Side-chain replacements in a nanobody directed at a DUF2188 domain-containing protein

The nanobody covers a largely nonpolar surface of a DUF2188 domain-containing protein from Erythrobacteraceae, formed by several strands and the start of a neighbouring helix. Binding effects and structures alike are computed predictions, and none comes from an experiment.

Target sequence: MIEYRFLTPRRRGKWYSTLGQAQAAANRIGAGFLDPGGTFVPYRGTVLEMREKTRPGIETEAPASGASA

Starting nanobody: QLQLVESGGGLVQPGGSLRLSCEASGFISRYDLMGWYRQAPGKQRELVAFIYSPGSINYADSVKGRFTISRDNAKNTVYLQMNSLRPEDTAIYYCAKISPRPGSGPLSDYNYWGKGTPVTVSS

Backbone model:
Amino acid sequence: MIEYRFLTPRRRGKWYSTLGQAQAAANRIGAGFLDPGGTFVPYRGTVLEMREKTRPGIETEAPASGASA
Amino acid sequence: QLQLVESGGGLVQPGGSLRLSCEASGFISRYDLMGWYRQAPGKQRELVAFIYSPGSINYADSVKGRFTISRDNAKNTVYLQMNSLRPEDTAIYYCAKISPRPGSGPLSDYNYWGKGTPVTVSS
């Protein structure tokens, strides 16, 4: 299982199990913004950190082909 | 519709190098998380390297110092330079894109994978 957090020069985000949760948290602390299409746009100096948890056997479910129509 | 197409895999001797490419056929934002998973026979898929625009890069501990991920946004292409290859690097390498679900809380992200490109490291 992979976890995600955003870091800024002043703050370290918490670890989240989805990129979406990490982005929402980063947005809440002002590390970036959501554009009109809902894409998280980090400010300069905001970086993403990832780590792998020691729970092999959990596989990310693949979406159906053509997830956006 | 997004397609991710990997290339550059093959057979290589231990200590050798390969460069994998992943070309996207659809729109890729410069803020998309892109990278590589690998899966060896009989083992679970593992993260290898991911690149987030701009400039955030993460590597699995097992490949740090040997693999380099890079991205060419003008070509919608992600590369994995693999140096000092070992037999334990033998796997099918999958290009991946991770997209968060709009408005989701604890729900899973959308994950997209290519077909994979096999890499064999053997004398």

Residues are numbered sequentially along each chain, not by an antibody scheme. In the starting design, CDR1 places Y31 against target T39, V41 and P42, and L33 against target Y4, L19, L48 and M50. CDR2 follows the target from V47 to M50, while CDR3 meets the helix around target L19.

Design 1. Replacing N58->L in CDR2 is predicted to improve binding over the starting design. The asparagine hydrogen-bonds to the backbone of target L48 and M50 and lies against E49 and M50. Leucine gives up those bonds and contacts target I2, M50 and R51. The binder shifts, its F50 moving from target M50 to I2 and its Y52 losing a hydrogen bond to target Q23. Covering this nonpolar patch apparently outweighs the lost polar contacts, and the design becomes the running best.

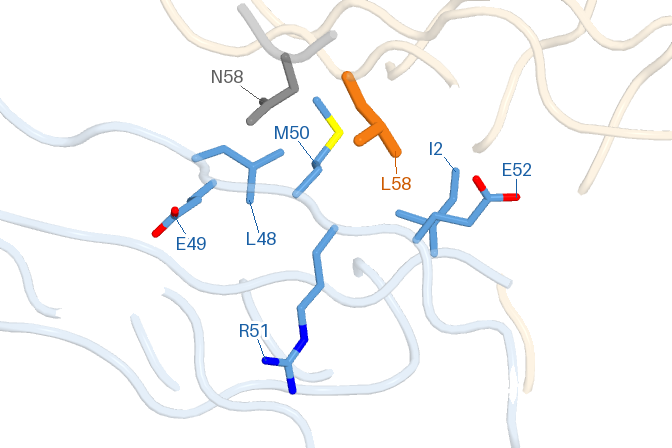
Binder N58->L near target I2, L48, M50 and R51, with the old side chain in gray, the new one in orange and target residues in blue. In every panel, a dashed line is a polar contact in that particular model; the text follows the consensus of the predictions, so the two can differ.

Design 2. With D109->S in CDR3, the design ranks far lower than the running best. The aspartate rests against target T18 and L19 and hydrogen-bonds to the backbone of L19 and G20. Serine keeps no lasting contact, and the binder shifts. The first turn of a helix exposes backbone NH groups that suit a carboxylate, and serine is probably a poor substitute because it is both shorter and uncharged.

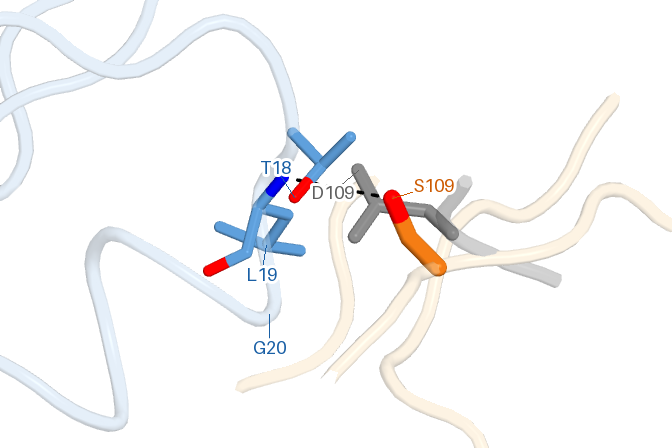
Binder D109->S beside target T18, L19 and G20, with the old binder superimposed on the new pose.

Design 3. The replacement D109->N is expected to reduce affinity sharply. No reliable binding arrangement emerges, so the contacts of the asparagine are unknown. Asparagine is nearly the size of aspartate, but it is neutral and exchanges one acceptor oxygen for a donor group. This suggests that the backbone of target L19 and G20 favors the carboxylate itself, and that a similar shape is not enough.

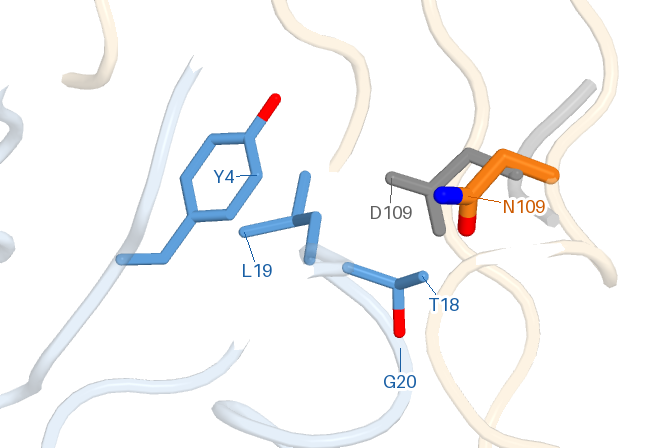
Binder D109->N overlaid on the earlier pose, with target Y4, T18, L19 and G20.

Design 4. In CDR2, S56->R is predicted to impair binding severely. Serine sits against target L48 and hydrogen-bonds to its backbone, whereas the arginine variant cannot be placed on the target with confidence. A site so close to the target's main chain may have no room for a long side chain. S56 stays.

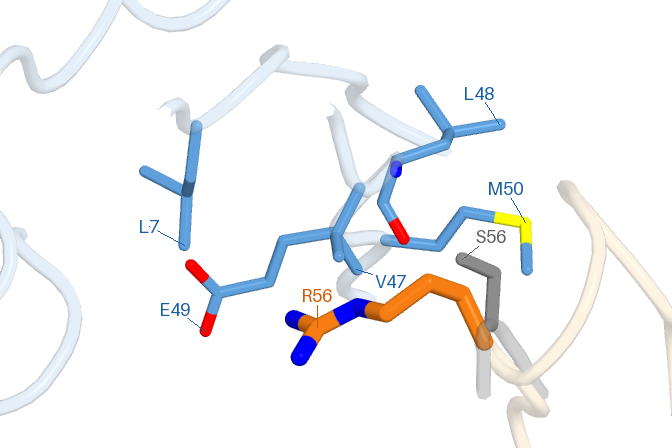
Binder S56->R overlaid on the earlier pose, along target V47, L48, E49 and M50.

Design 5. A nanobody carrying L33->W in CDR1 is expected to be a much weaker binder. In the running best, the leucine contacts target Y4 and M50; with tryptophan, the modelled complex is poorly defined. Both side chains are hydrophobic, so the likely difficulty is fitting a large, rigid indole into a space that suits leucine.

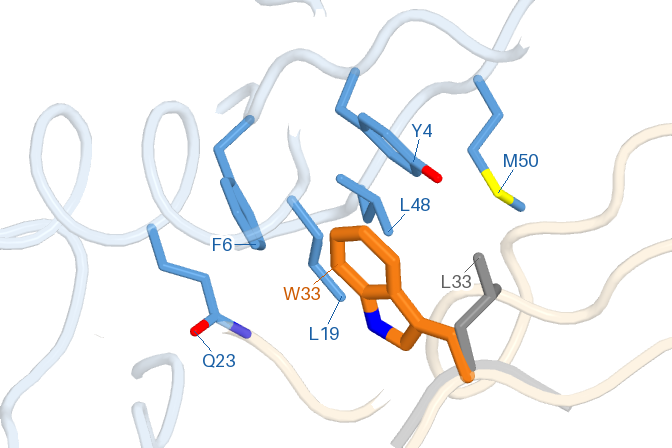
Binder L33->W overlaid on the earlier pose, among target Y4, F6, L19, L48 and M50.

Design 6. The D109->V variant ranks far lower than the running best. Valine has no side-chain atom that can take over the hydrogen bonds to target L19 and G20, and no dependable pose is found. A hydroxyl, an amide and a nonpolar group all fall well short here, which strengthens the inference that the start of the helix favors a negatively charged acceptor.

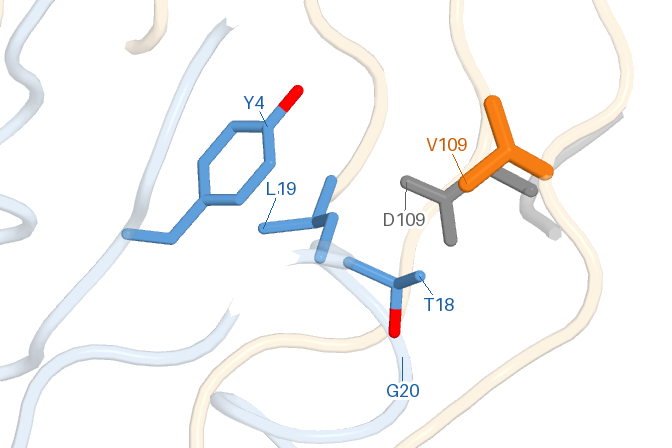
Binder D109->V overlaid on the earlier pose, with target Y4, T18, L19 and G20.

Design 7. Together, Y52->F in CDR2 and N111->Y in CDR3 are expected to enhance affinity. Y52 contacts target F6 and L48, and F52, in a shifted pose, contacts F40, P42 and L48. N111 has no stable partner, while Y111 forms a backbone-to-backbone hydrogen bond with target S68. Binder L33 gains target L19, binder Y31 loses target T39, and binder P100 moves from target Q23 to G20. The Y52 hydroxyl, already without its bond to Q23, may be dispensable in these nonpolar surroundings, but neither replacement is tested alone and the gain cannot be assigned. Both are carried into the new running best.

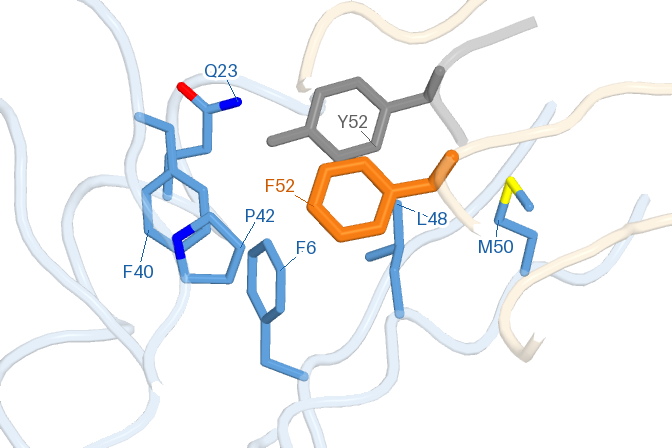
Binder Y52->F among target F6, Q23, F40, P42 and L48.

Design 8. Introducing Y110->S in CDR3 is predicted to impair binding greatly. The tyrosine lies against A67 and S68 in the target's C-terminal tail, and the serine variant has no well-defined position on the target. The ring may matter for this packing or for holding CDR3 in shape.

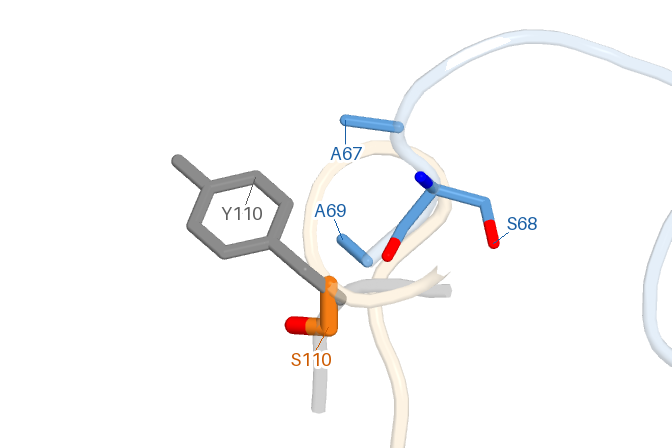
Binder Y110->S overlaid on the earlier pose, beside target A67, S68 and A69.

Design 9. With Y110->F, predicted binding is essentially unchanged. Phenylalanine does not maintain the contacts with target A67 and S68, and the backbone bond between binder Y111 and target S68 also disappears. Since these losses cost little, the result with serine more likely reflects a role for the aromatic ring within the nanobody. The running best keeps Y110.

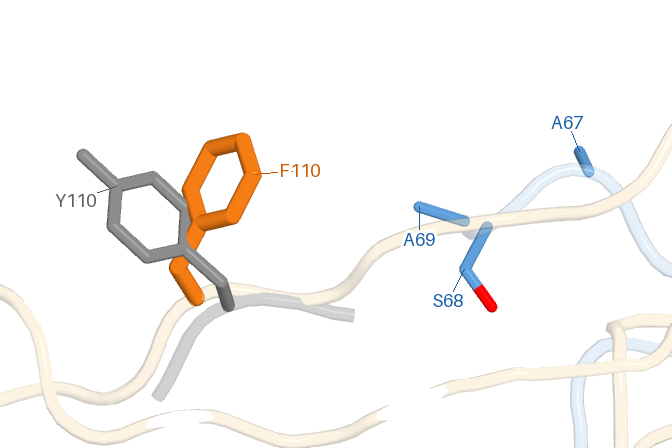
Binder Y110->F with target A67, S68 and A69.

Design 10. The CDR2 replacement F52->T is expected to reduce affinity. Phenylalanine spans target F40, P42 and L48, whereas threonine reaches only M50. Nearby, binder Y31 exchanges target V41 for F40, binder P100 exchanges target G20 for Q23, binder L58 gains target E52, and binder S56 no longer rests against target L48. These adjustments seem not to make up for the broad nonpolar face of the ring, and F52 is retained.

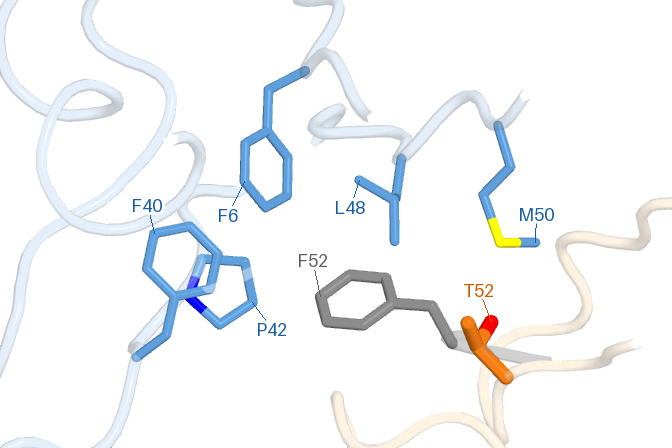
Binder F52->T among target F6, F40, P42, L48 and M50.

Design 11. A design with Y31->L in CDR1 ranks much lower. Tyrosine covers target V41 and P42, but leucine retains only P42. As the binder shifts, its F52 loses target F40 and P42, and its P100 moves from target G20 to Q23. Y31 may therefore provide contact of its own and also help keep F52 seated on the same strand.

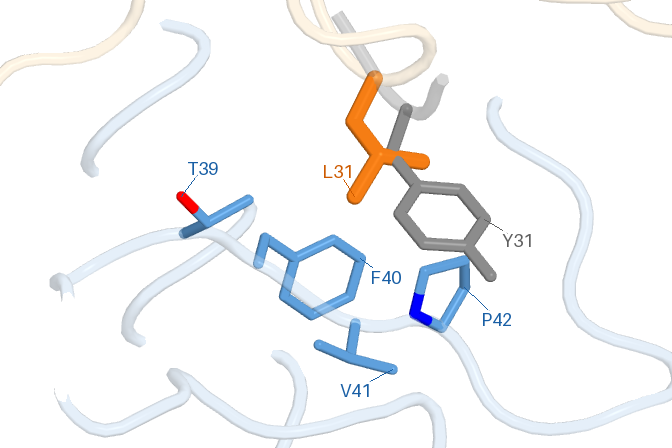
Binder Y31->L against target T39, F40, V41 and P42.

Design 12. The G105->A variant, altered in CDR3, is expected to be a far weaker binder. The glycine has no persistent contact with the target and the alanine variant yields no trustworthy complex, so contacts do not explain the result. One possibility is that the loop needs a backbone conformation that glycine adopts more readily.

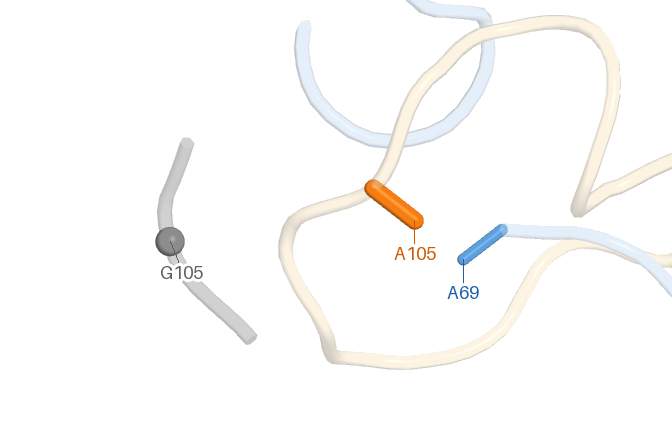
Binder G105->A overlaid on the earlier pose, with target A69.

Design 13. With G55->K in CDR2, the design ranks about level with the running best. Glycine and lysine each only graze target V47, so the added side chain finds little to engage. The pose shifts, separating binder Y110 from target A67 and breaking the bond between binder Y111 and target S68, which again suggests that these tail contacts contribute little. The lysine is not carried forward.

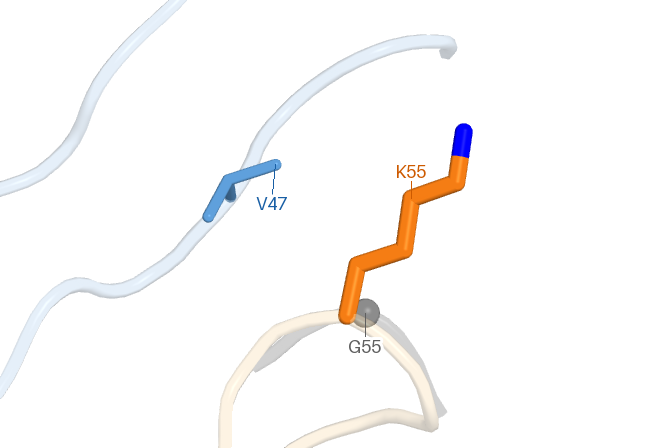
Binder G55->K near target V47.

Design 14. Replacing S56->D is predicted to impair binding substantially. The serine's packing and hydrogen bond at target L48 are lost, and the nanobody adopts a different pose in which D56 touches and hydrogen-bonds to target T18. The larger, charged side chain is presumably a poor fit beside the strand. A new hydrogen bond is no sign of progress when it comes at the expense of the existing interface.

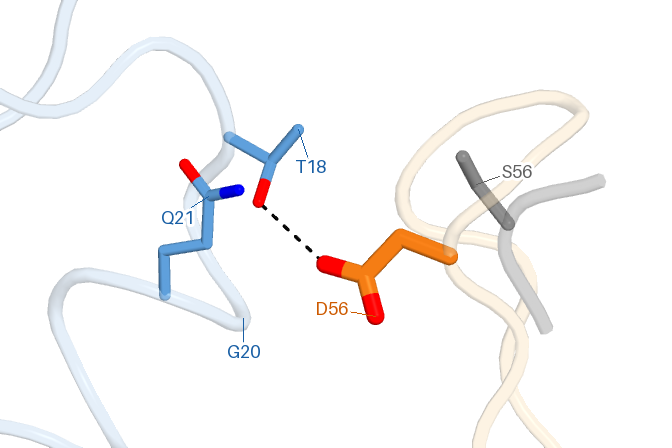
Binder S56->D with target T18, G20 and Q21, the old binder superimposed on the new pose.

Design 15. In CDR2, F50->L is expected to give a stronger binder. Phenylalanine contacts only target I2, while leucine contacts both I2 and M50. Binder L58 loses its contact with target I2, and binder Y111 its backbone bond to target S68. The smaller, more flexible leucine may fit between the two nonpolar target side chains better than a flat ring does. This design becomes the running best.

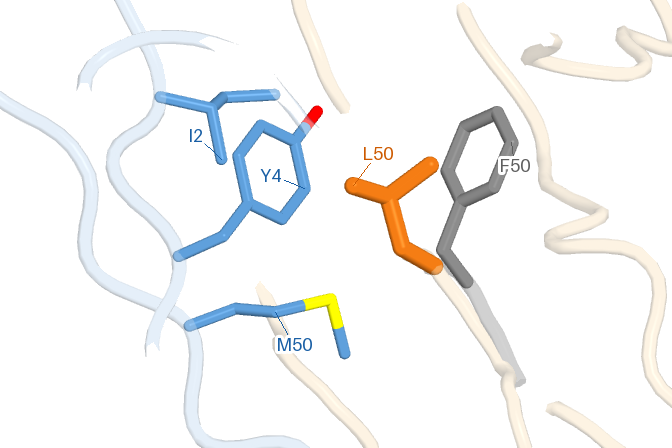
Binder F50->L with target I2, Y4 and M50.

Design 16. The CDR3 replacement Y112->Q is expected to reduce affinity markedly. Tyrosine lies against target S68, and with glutamine the binder's placement becomes uncertain. Because other contacts with the tail are lost at little cost, this one seems insufficient to explain the drop. The ring may also support the base of CDR3.

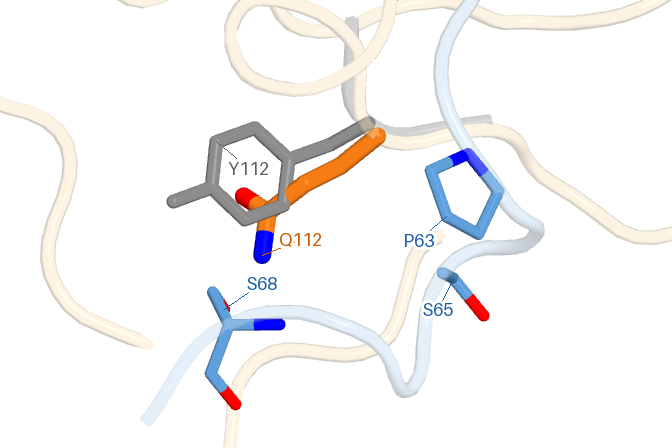
Binder Y112->Q overlaid on the earlier pose, near target P63, S65 and S68.

Design 17. With S56->F, the design ranks far lower than the running best. Phenylalanine touches target V47 in place of L48 and lacks the serine's hydrogen bond to the backbone, while binder F52 loses a contact with target F6. Arginine, aspartate and phenylalanine differ in charge but are all larger than serine, so this position probably needs a small side chain able to bond to the strand.

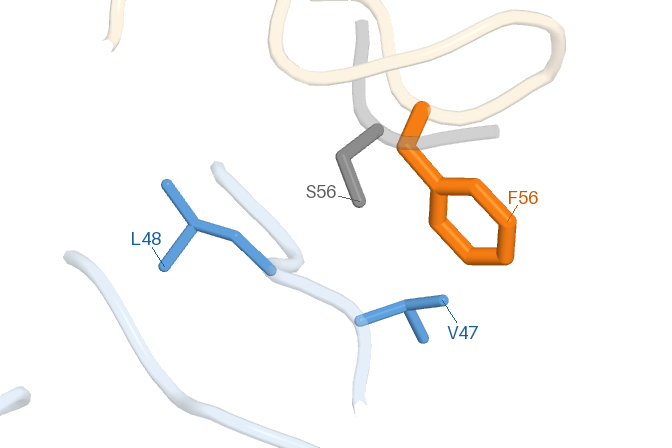
Binder S56->F beside target V47 and L48.

The best design overall is design 15, which carries F50->L, Y52->F, N58->L and N111->Y. It ranks far higher than the starting nanobody, and its interface is predicted with confidence.

Final nanobody: QLQLVESGGGLVQPGGSLRLSCEASGFISRYDLMGWYRQAPGKQRELVALIFSPGSILYADSVKGRFTISRDNAKNTVYLQMNSLRPEDTAIYYCAKISPRPGSGPLSDYYYWGKGTPVTVSS

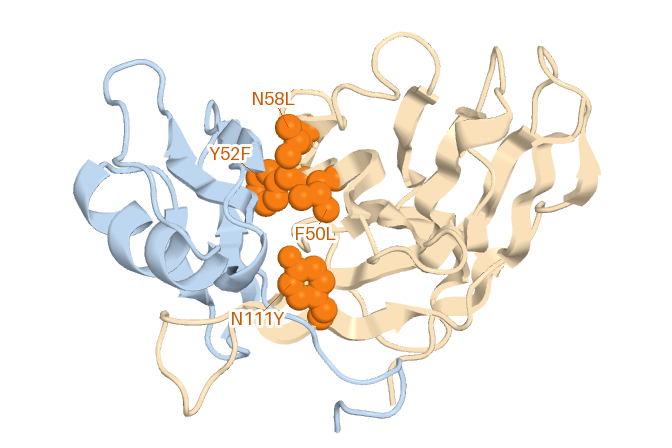
The final complex, with the target in pale blue, the binder in pale orange and the side chains that differ from the start as orange spheres.

The predictions favor a binder that covers the target's strands with closely fitted nonpolar side chains. Leucines at binder positions 33, 50 and 58 surround target M50 and between them reach I2, Y4, L19 and R51. Aromatic rings are preferred on the adjoining patch, with binder Y31 on target V41 and P42, and binder F52 on target F6, F40, P42 and L48. Two polar binder residues anchor this packing to the target's backbone: the small S56 at target L48, and the carboxylate of D109 at target L19 and G20.

The same predictions argue against tryptophan at binder position 33, smaller nonaromatic residues at 31 and 52, larger residues at 56 and neutral ones at 109. They also favor keeping G105 and aromatic side chains at 110 and 112, possibly because these preserve the shape of CDR3, even though they touch the target little or not at all.